The surface that the starting binder covers on enolase-phosphatase E1 is a stretch of helices and neighbouring loops, where exposed hydrophobic side chains lie among charged ones. The binder is a helical minibinder of 76 residues.

Target sequence: MSDRAVRAILLDIEGTTTPVEFVYDVLFPFASAQAEQFLRERWDDQSVQSDIAGLRAEREGDADKGLDPPEIRGDPQSLGAYVRWLISLDRKATPLKSLQGKIWRAGYESGQLHGRIYDDVPRALERWRKQGRKAGIFSSGSVLAQRLLFSHTTAGDLTPLLSYYFDTNVGPKVNADSYKGIAAEIDDSPSDILFVSDVVAELDAAQQAGLNTLLCVRPGRKIESGGHESIETFDPIFPDVS

Starting binder sequence: SLTSDEKLNEVYLKLAQMSFEEKMEYFKDERKKIFEGMSESNQKELVQFLENAHKFYADYYGYSEEEIQKGKKILS

Co-folded model of the target and the binder:
């Protein structure tokens, strides 16, 4: 309703804060290429062994469905092969996302990865902070992956400017109940929250839950607005209110 | 002050203007480095992931089937 009533801004990552090419040409290929080495180096870590157990269960489910998954022999090579197979199918399984987050952490901490964001994003986050608005993330990437990306950006650590991190543990991004749950967690009325995303179906779900919406259309993207107001950068979002 | 993302934004503006074939050629050297560190079986799986990304890019950027086929030739 009123722009001045909005107290919280919820952001998608892919195609919104971050170029899709970073996700598909850098992050996922990095995880695929590094999976075996990472498993070999961190085999004895309890948290990695927990992910391995989850991946074995995932493989059993895949075999039961007749998908003919690679064999897991209890070594880094065979687990790496299964992980790469899952990535190749664009799978979003919880143990895979957990392991990917750990692989990406190693990449960020070694300096092999830097979180890529559009340059209007840091200035918008700082502007909203000065206006007393809170900003947060709702992404299909795990909360760990979200924190890693924003703590290791090419513009530095942006996590001090972010108050909330949500992943699909709260529910699917195309389900209105997910946004109702987020509003309850933030302790704000849905009408006091703005969701910014490049996916119309997600904006439809947020709008159904009573959130304000903006469709982010980054350069080169061809998309019909679906009845949502569109922006190309974050610059027009609450400009000069302070 | 200038952010470290200024060169990145310039790159992504260029990418937005490129055909799918041009994008695949643009990343050719980076793919070569990644592939050099991988076994042949691991390379097959990475190729399959990139082919799935072609589907995403086709929808996202509105590439034609002809444009997708040109980009696939560069991948192989």
């Amino acid at each position: 309703m009123s722009d001045r009533a909005v107290r919280a801004i919820l952001l998608d990552i892919e195609g919104t804060t971050t170029p899709v090419e970073f996700v598909y040409d850098v992050l996922f290929p990095f995880a695929s290429a590094q999976a075996e080495q990472f498993l070999r180096e961190r085999w004895d870590d309890q948290s990695v062994q927990s992910d391995i157990a989850g991946l074995r269960a995932e493989r059993e489910g895949d075999a039961d469905k007749g998908l003919d998954p690679p064999e897991i022999r209890g070594d880094p090579q065979s687990l790496g092969a299964y992980v790469r197979w899952l990535i190749s199918l664009d799978r979003k399984a919880t143990p895979l996302k957990s392991l990917q987050g750990k692989i990406w952490r190693a990449g960020y901490e070694s300096g092999q990865l830097h979180g890529r964001i559009y340059d209007d994003v840091p200035r918008a986050l700082e502007r909203w902070r000065k206006q007393g608005r809170k900003a947060g993330i709702f992404s299909s990437g795990s909360v760990l992956a979200q924190r890693l990306l924003f703590s290791h950006t090419t513009a530095g650590d942006l996590t001090p400017l972010l108050s909330y991190y949500f992943d699909t543990n709260v529910g699917p991004k195309v389900n209105a109940d997910s946004y109702k749950g987020i509003a309850a967690e933030i302790d704000d009325s849905p009408s006091d929250i703005l969701f910014v995303s490049d996916v119309v179906a997600e904006l439809d779900a947020a709008q159904q839950a009573g959130l304000n919406t903006l469709l982010c259309v980054r350069p080169g993207r061809k998309i019909e607005s679906g009845g949502h107001e569109s922006i190309e950068t974050f610059d027009p979002i609450f400009p000069d209110v302070s | 002050s200038l952010t470290s993302d200024e060169k990145l934004n310039e790159v992504y503006l260029k990418l937005a203007q490129m055909s799918f074939e041009e994008k695949m050629e643009y990343f050719k050297d980076e793919r070569k480095k990644i592939f050099e560190g991988m076994s042949e079986s691991n390379q097959k799986e990475l190729v399959q992931f990139l082919e799935n990304a072609h589907k995403f890019y086709a929808d996202y950027y509105g590439y034609s089937e002809e444009e997708i086929q040109k980009g696939k030739k560069i991948l192989s």

All structures and binding outcomes here are computed predictions, with no experiment behind them. Each design makes its replacements in the best design so far and is compared with it. Replaced residues always belong to the binder.

The first design combines L15→I in helix 1 with Y57→N in helix 3. Both original residues rest against the target's E21, and Y57 also hydrogen-bonds to the target's D25. Is this variant expected to bind worse?

Prediction: Yes, worse. It has no reliable modelled position on the target. Asparagine can form hydrogen bonds, but it is probably too short to stand in for tyrosine, and isoleucine's branching may also fit poorly.

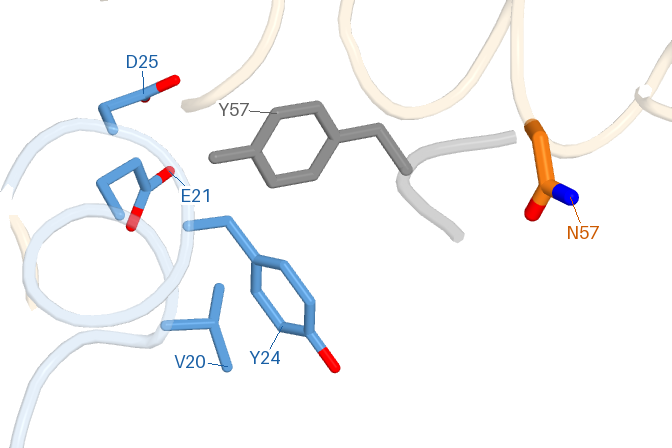
Y57→N overlaid on the earlier pose near the target's V20, E21, Y24 and D25, with the old side chain gray, the new one orange and target residues blue. Here and below, any dashes link polar atoms that lie close in one sampled model; the text follows the consensus of the predictions, so the two can differ.

Next come L15→R and Y60→Q. L15 touches the target's E21, while Y60, in helix 3, lies against the target's V20 and R221. Can this variant out-bind the starting design in the model?

Prediction: No, it falls short, and its placement is uncertain. Arginine might pair with a glutamate, but any such benefit may be outweighed by losing the leucine and the broad ring at position 60.

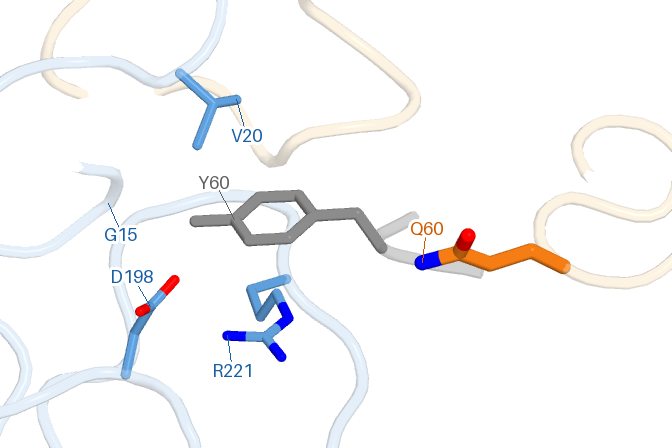
Y60→Q overlaid on the earlier pose near the target's G15, V20, D198 and R221.

Y12→I and Y61→N remove two tyrosines. Y12, in helix 1, contacts the target's P19 and E21. Y61, in helix 3, hydrogen-bonds to that E21 and touches the target's G220. If we swap these in, is the binder predicted to hold on any differently?

Prediction: Yes, it holds on better, and both replacements are carried forward. The pose shifts. I12 now meets the target's P29, S32, A33 and R84, while N61 only grazes G220. Helix 1 leaves the target's R116, D119 and P219. The binder's D5 gains a salt bridge to the target's R84, its L8 leans on the same arginine, and its L13 reaches the target's A33. The gain plausibly comes from this reseating, though neither replacement can be credited alone.

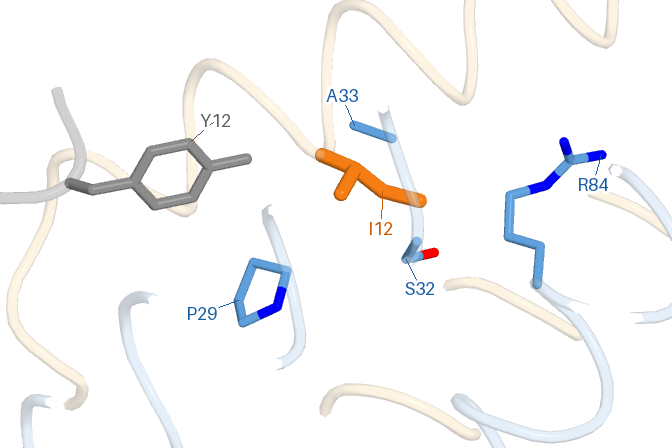
Y12→I beside the target's P29, S32, A33 and R84, with the earlier binder overlaid on this design's pose.

L8→P and A16→L both fall in helix 1, where L8 now touches the target's R84 and A16 the target's P29. True or false: the pair makes this a weaker binder in the model.

Prediction: True, it becomes far weaker, with no dependable pose. Proline tends to break a helix, and leucine may crowd a spot where alanine fits closely.

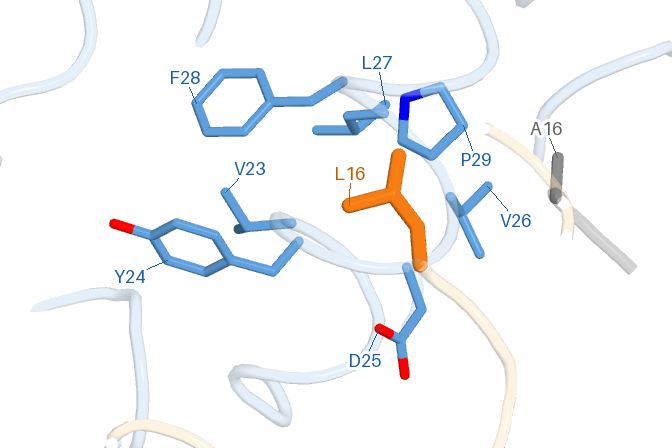
A16→L overlaid on the earlier pose beside the target's V23 through P29.

The next design has L13→Q and Y57→I. L13 covers the target's A33. Y57 lies along the target's E21, Y24 and D25, hydrogen-bonding to the last. Is predicted binding lost?

Prediction: Yes, binding declines, and the new contacts are uncertain. Glutamine is a more polar partner for alanine's methyl group. Isoleucine, like asparagine earlier, lacks tyrosine's reach and ring, which may be what position 57 needs.

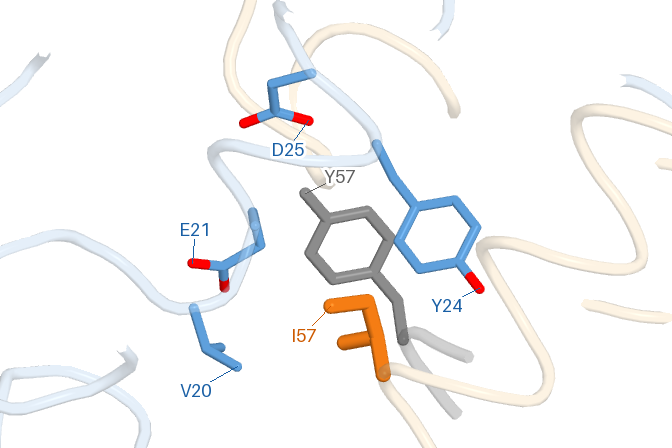
Y57→I near the target's V20, E21, Y24 and D25.

D5→E and L8→V are conservative replacements in helix 1. D5 hydrogen-bonds to the target's Q77 and pairs with its R84, which L8 also touches. Is this variant predicted to strengthen or weaken binding?

Prediction: It weakens it greatly, leaving no convincing pose. Glutamate keeps the charge but is longer, while valine is shorter than leucine and less at home in a helix. The fit around the arginine may depend on shape as well as chemistry.

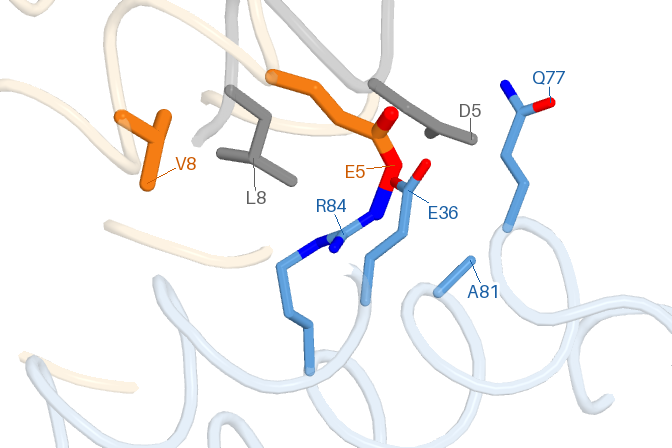
D5→E and L8→V near the target's E36, Q77, A81 and R84.

Now take A16→E with F56→Y. A16 sits against the target's P29, and F56, in helix 3, against the target's V20 and Y24. Is this variant going to bind worse, by prediction?

Prediction: Yes, worse, and the model cannot place it with confidence. Glutamate brings bulk and negative charge near the target's D25, while tyrosine adds a hydroxyl to a hydrophobic contact. Either could be responsible.

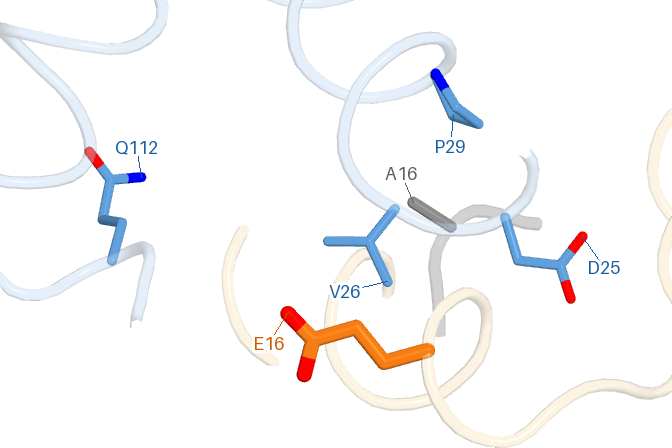
A16→E overlaid on the earlier pose near the target's D25, V26, P29 and Q112.

F49→Y and F56→R alter two phenylalanines in helix 3. F49 contacts the target's P29, and F56 its V20 and Y24. Can this variant be expected to out-bind the best design so far?

Prediction: No, it falls far short, without a trustworthy pose. Both replacements add polarity, and burying a hydroxyl or a charge without a partner is usually costly.

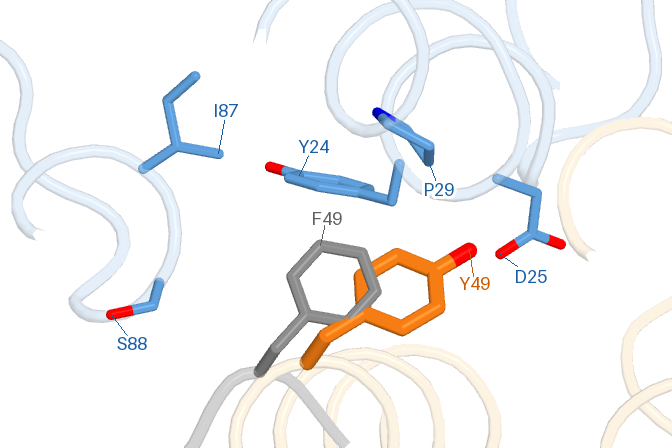
F49→Y near the target's Y24, D25, P29, I87 and S88.

In helix 2, the replacements are F20→L and K23→E. F20 hydrogen-bonds through its backbone to the target's D25, and K23 forms a salt bridge with the same aspartate. With these swapped in, does the modelled hold on the target change?

Prediction: Yes, the binder loses much of its hold and has no settled position. Leucine retains the backbone group, so suspicion falls on the charge reversal, although the missing ring could matter too.

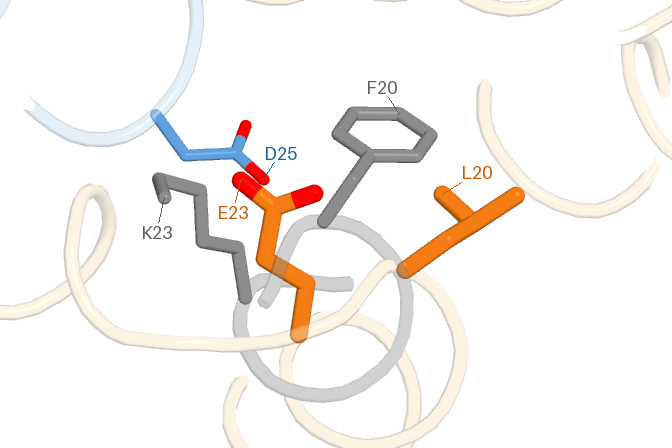
K23→E and F20→L overlaid on the earlier pose beside the target's D25.

Another design joins L8→A to M18→N. L8 rests on the target's R84, and M18, in a binder loop, just brushes the target's D25. True or false: predicted binding becomes weaker.

Prediction: True, much weaker, and no clear pose emerges. Alanine suits a helix, so the trouble may be the loss of leucine's contact surface. An effect of asparagine on the loop cannot be excluded.

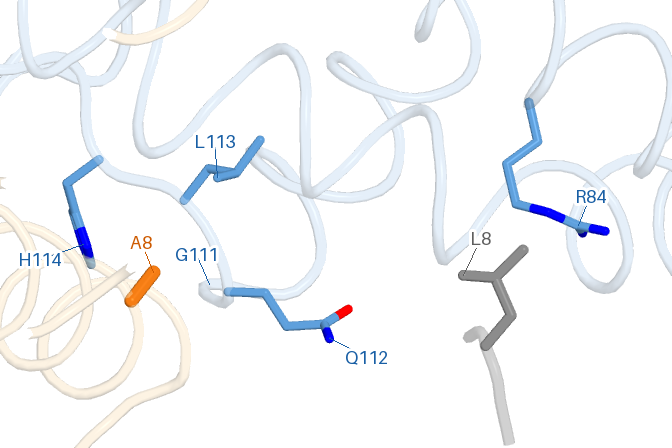
L8→A overlaid on the earlier pose, with the target's R84 and G111 through H114.

L8→Q comes with F56→I. The leucine contacts the target's R84, and the phenylalanine the target's V20 and Y24. Is binding lost in the model?

Prediction: Yes, it declines sharply, and the arrangement is unresolved. Glutamine is less hydrophobic than leucine. Isoleucine stays hydrophobic but offers no flat face, so position 56 may want a ring that is also nonpolar.

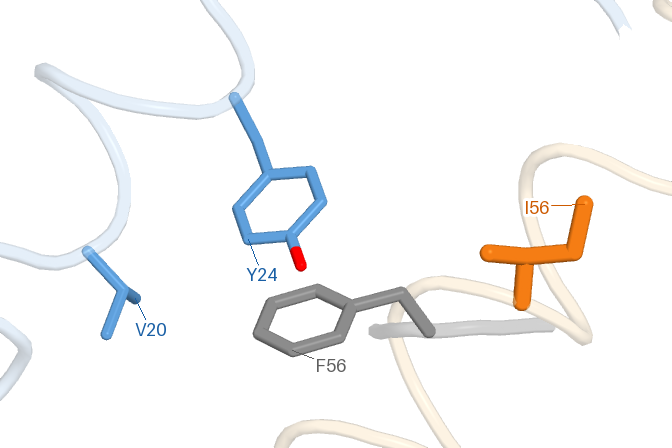
F56→I overlaid on the earlier pose beside the target's V20 and Y24.

Consider A16→T with K23→I. A16 touches the target's P29, and K23 pairs with the target's D25. Is this variant predicted to strengthen or weaken binding?

Prediction: It weakens it considerably, with no reliable contacts to inspect. Isoleucine cannot make the salt bridge. Threonine, like leucine and glutamate before it, may be too large for position 16.

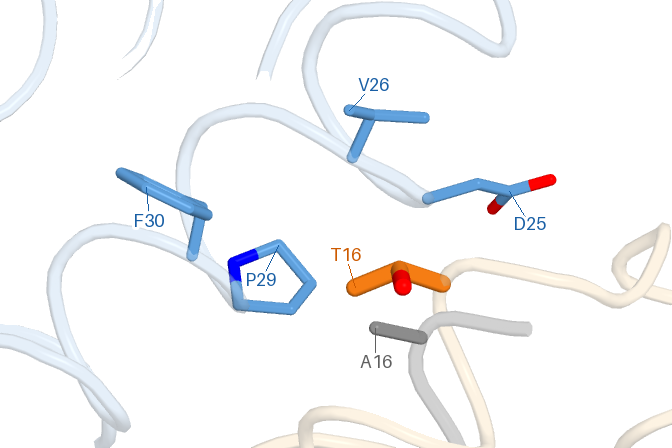
A16→T near the target's D25, V26, P29 and F30.

I12→Y restores a tyrosine, and K32→G removes a side chain from helix 2. I12 contacts the target's P29, S32, A33 and R84, whereas K32 has no lasting contact with the target. Is this variant expected to bind worse?

Prediction: No, far better, and both replacements are kept. Y12 meets the same residues as the isoleucine, and G32 stays out of contact. The binder's A16 adds contact with the target's F30, its A53 with Y24, and its Y57 hydrogen-bonds to the backbone of the target's E21. Tyrosine may fill this site more fully, whereas it occupied a different one in the starting pose. Glycine could also contribute indirectly, in a way the contacts do not explain.

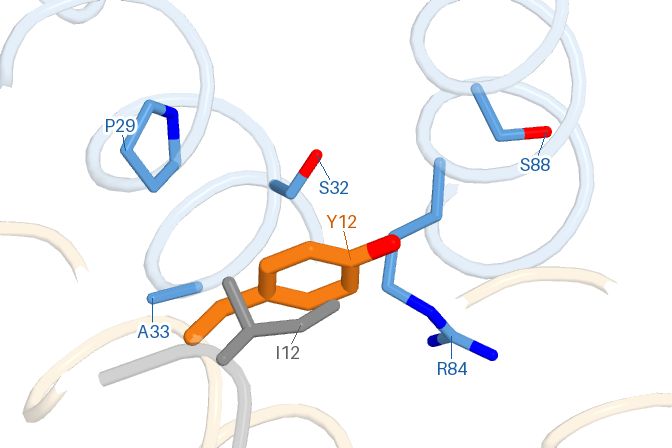
I12→Y near the target's P29, S32, A33, R84 and S88.

N42→L and N61→Y lie at opposite ends of helix 3. N42 hydrogen-bonds to the target's R84, and N61 only skims the target's E21, G220 and K222. Can this variant out-bind the best design so far in the model?

Prediction: Yes, it can, and both replacements are kept. L42 hardly reaches R84, but Y61 lies against the target's V20, E21, G220 and R221 and hydrogen-bonds to E21. The binder's F49 gains the target's Y24, while its Q48 leaves the target's S88 and L89. Tyrosine's reach probably helps in this pose, though its earlier removal also accompanied a gain, and L42 may share the credit.

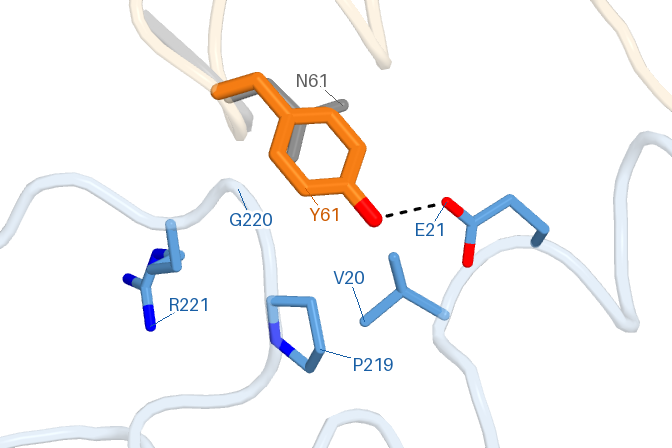
N61→Y near the target's V20, E21, P219, G220 and R221.

L8→Y is paired with K23→E. L8 touches the target's R84, while K23 forms a salt bridge with the target's D25 and hydrogen-bonds to its backbone. If we swap these in, is the binder predicted to hold on differently?

Prediction: Yes, it holds far less well. Y8 still touches R84, but E23 puts a negative charge close to D25. The binder's N9 and F49 gain contacts with the target's A33 and I87, respectively. However, its Y12 and E45 lose R84, and its Y57 loses the backbone bond to the target's E21. Charge repulsion is a likely cause, and the larger ring may disturb the arginine's surroundings.

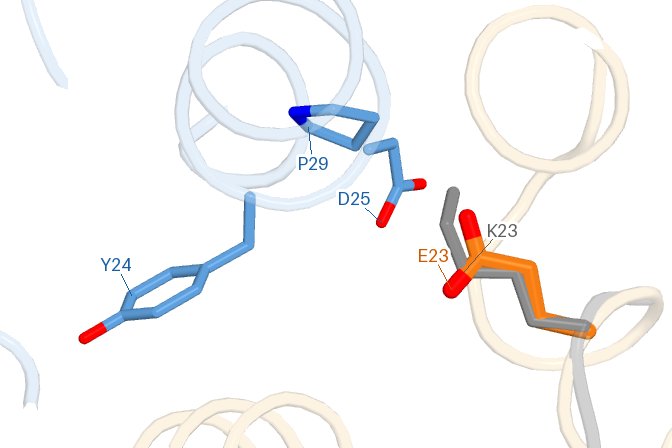
K23→E near the target's Y24, D25 and P29.

The best design overall is the one made by N42→L and N61→Y, with a confident modelled interface and far better predicted binding than the start.

Final binder sequence: SLTSDEKLNEVYLKLAQMSFEEKMEYFKDERGKIFEGMSESLQKELVQFLENAHKFYADYYGYSEEEIQKGKKILS

With both tyrosines restored, it differs from the start only by K32→G and N42→L. Neither residue makes much contact, so direct interactions do not explain why helix 1 keeps its new seat.

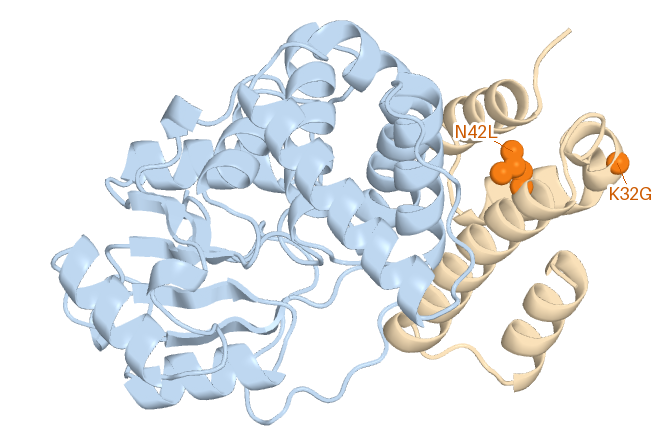
The whole final complex, with the target pale blue, the binder pale orange and side chains that differ from the start as orange spheres.

The predictions favor an aromatic face on binder helix 3: F49 and F56 over the target's hydrophobic V20, Y24, F28 and P29, and tyrosines at 57, 60 and 61 that combine surface contact with hydrogen bonds to the target's E21, D25, D198 and R221. In helix 1, they favor tyrosine at 12, leucine at 13 and a small alanine at 16 along the target's P29 to A33. The target's R84 is best served by the binder's acidic D5 and E45 with leucine at 8, and the target's D25 by a positive lysine at 23.

Because replacements came in pairs, individual preferences remain inferences. Still, the predictions argue against a negative charge at binder position 23, extra bulk at 16, added polarity at 49 or 56, losing the rings at 56, 57 or 60, and replacing the leucine at 8.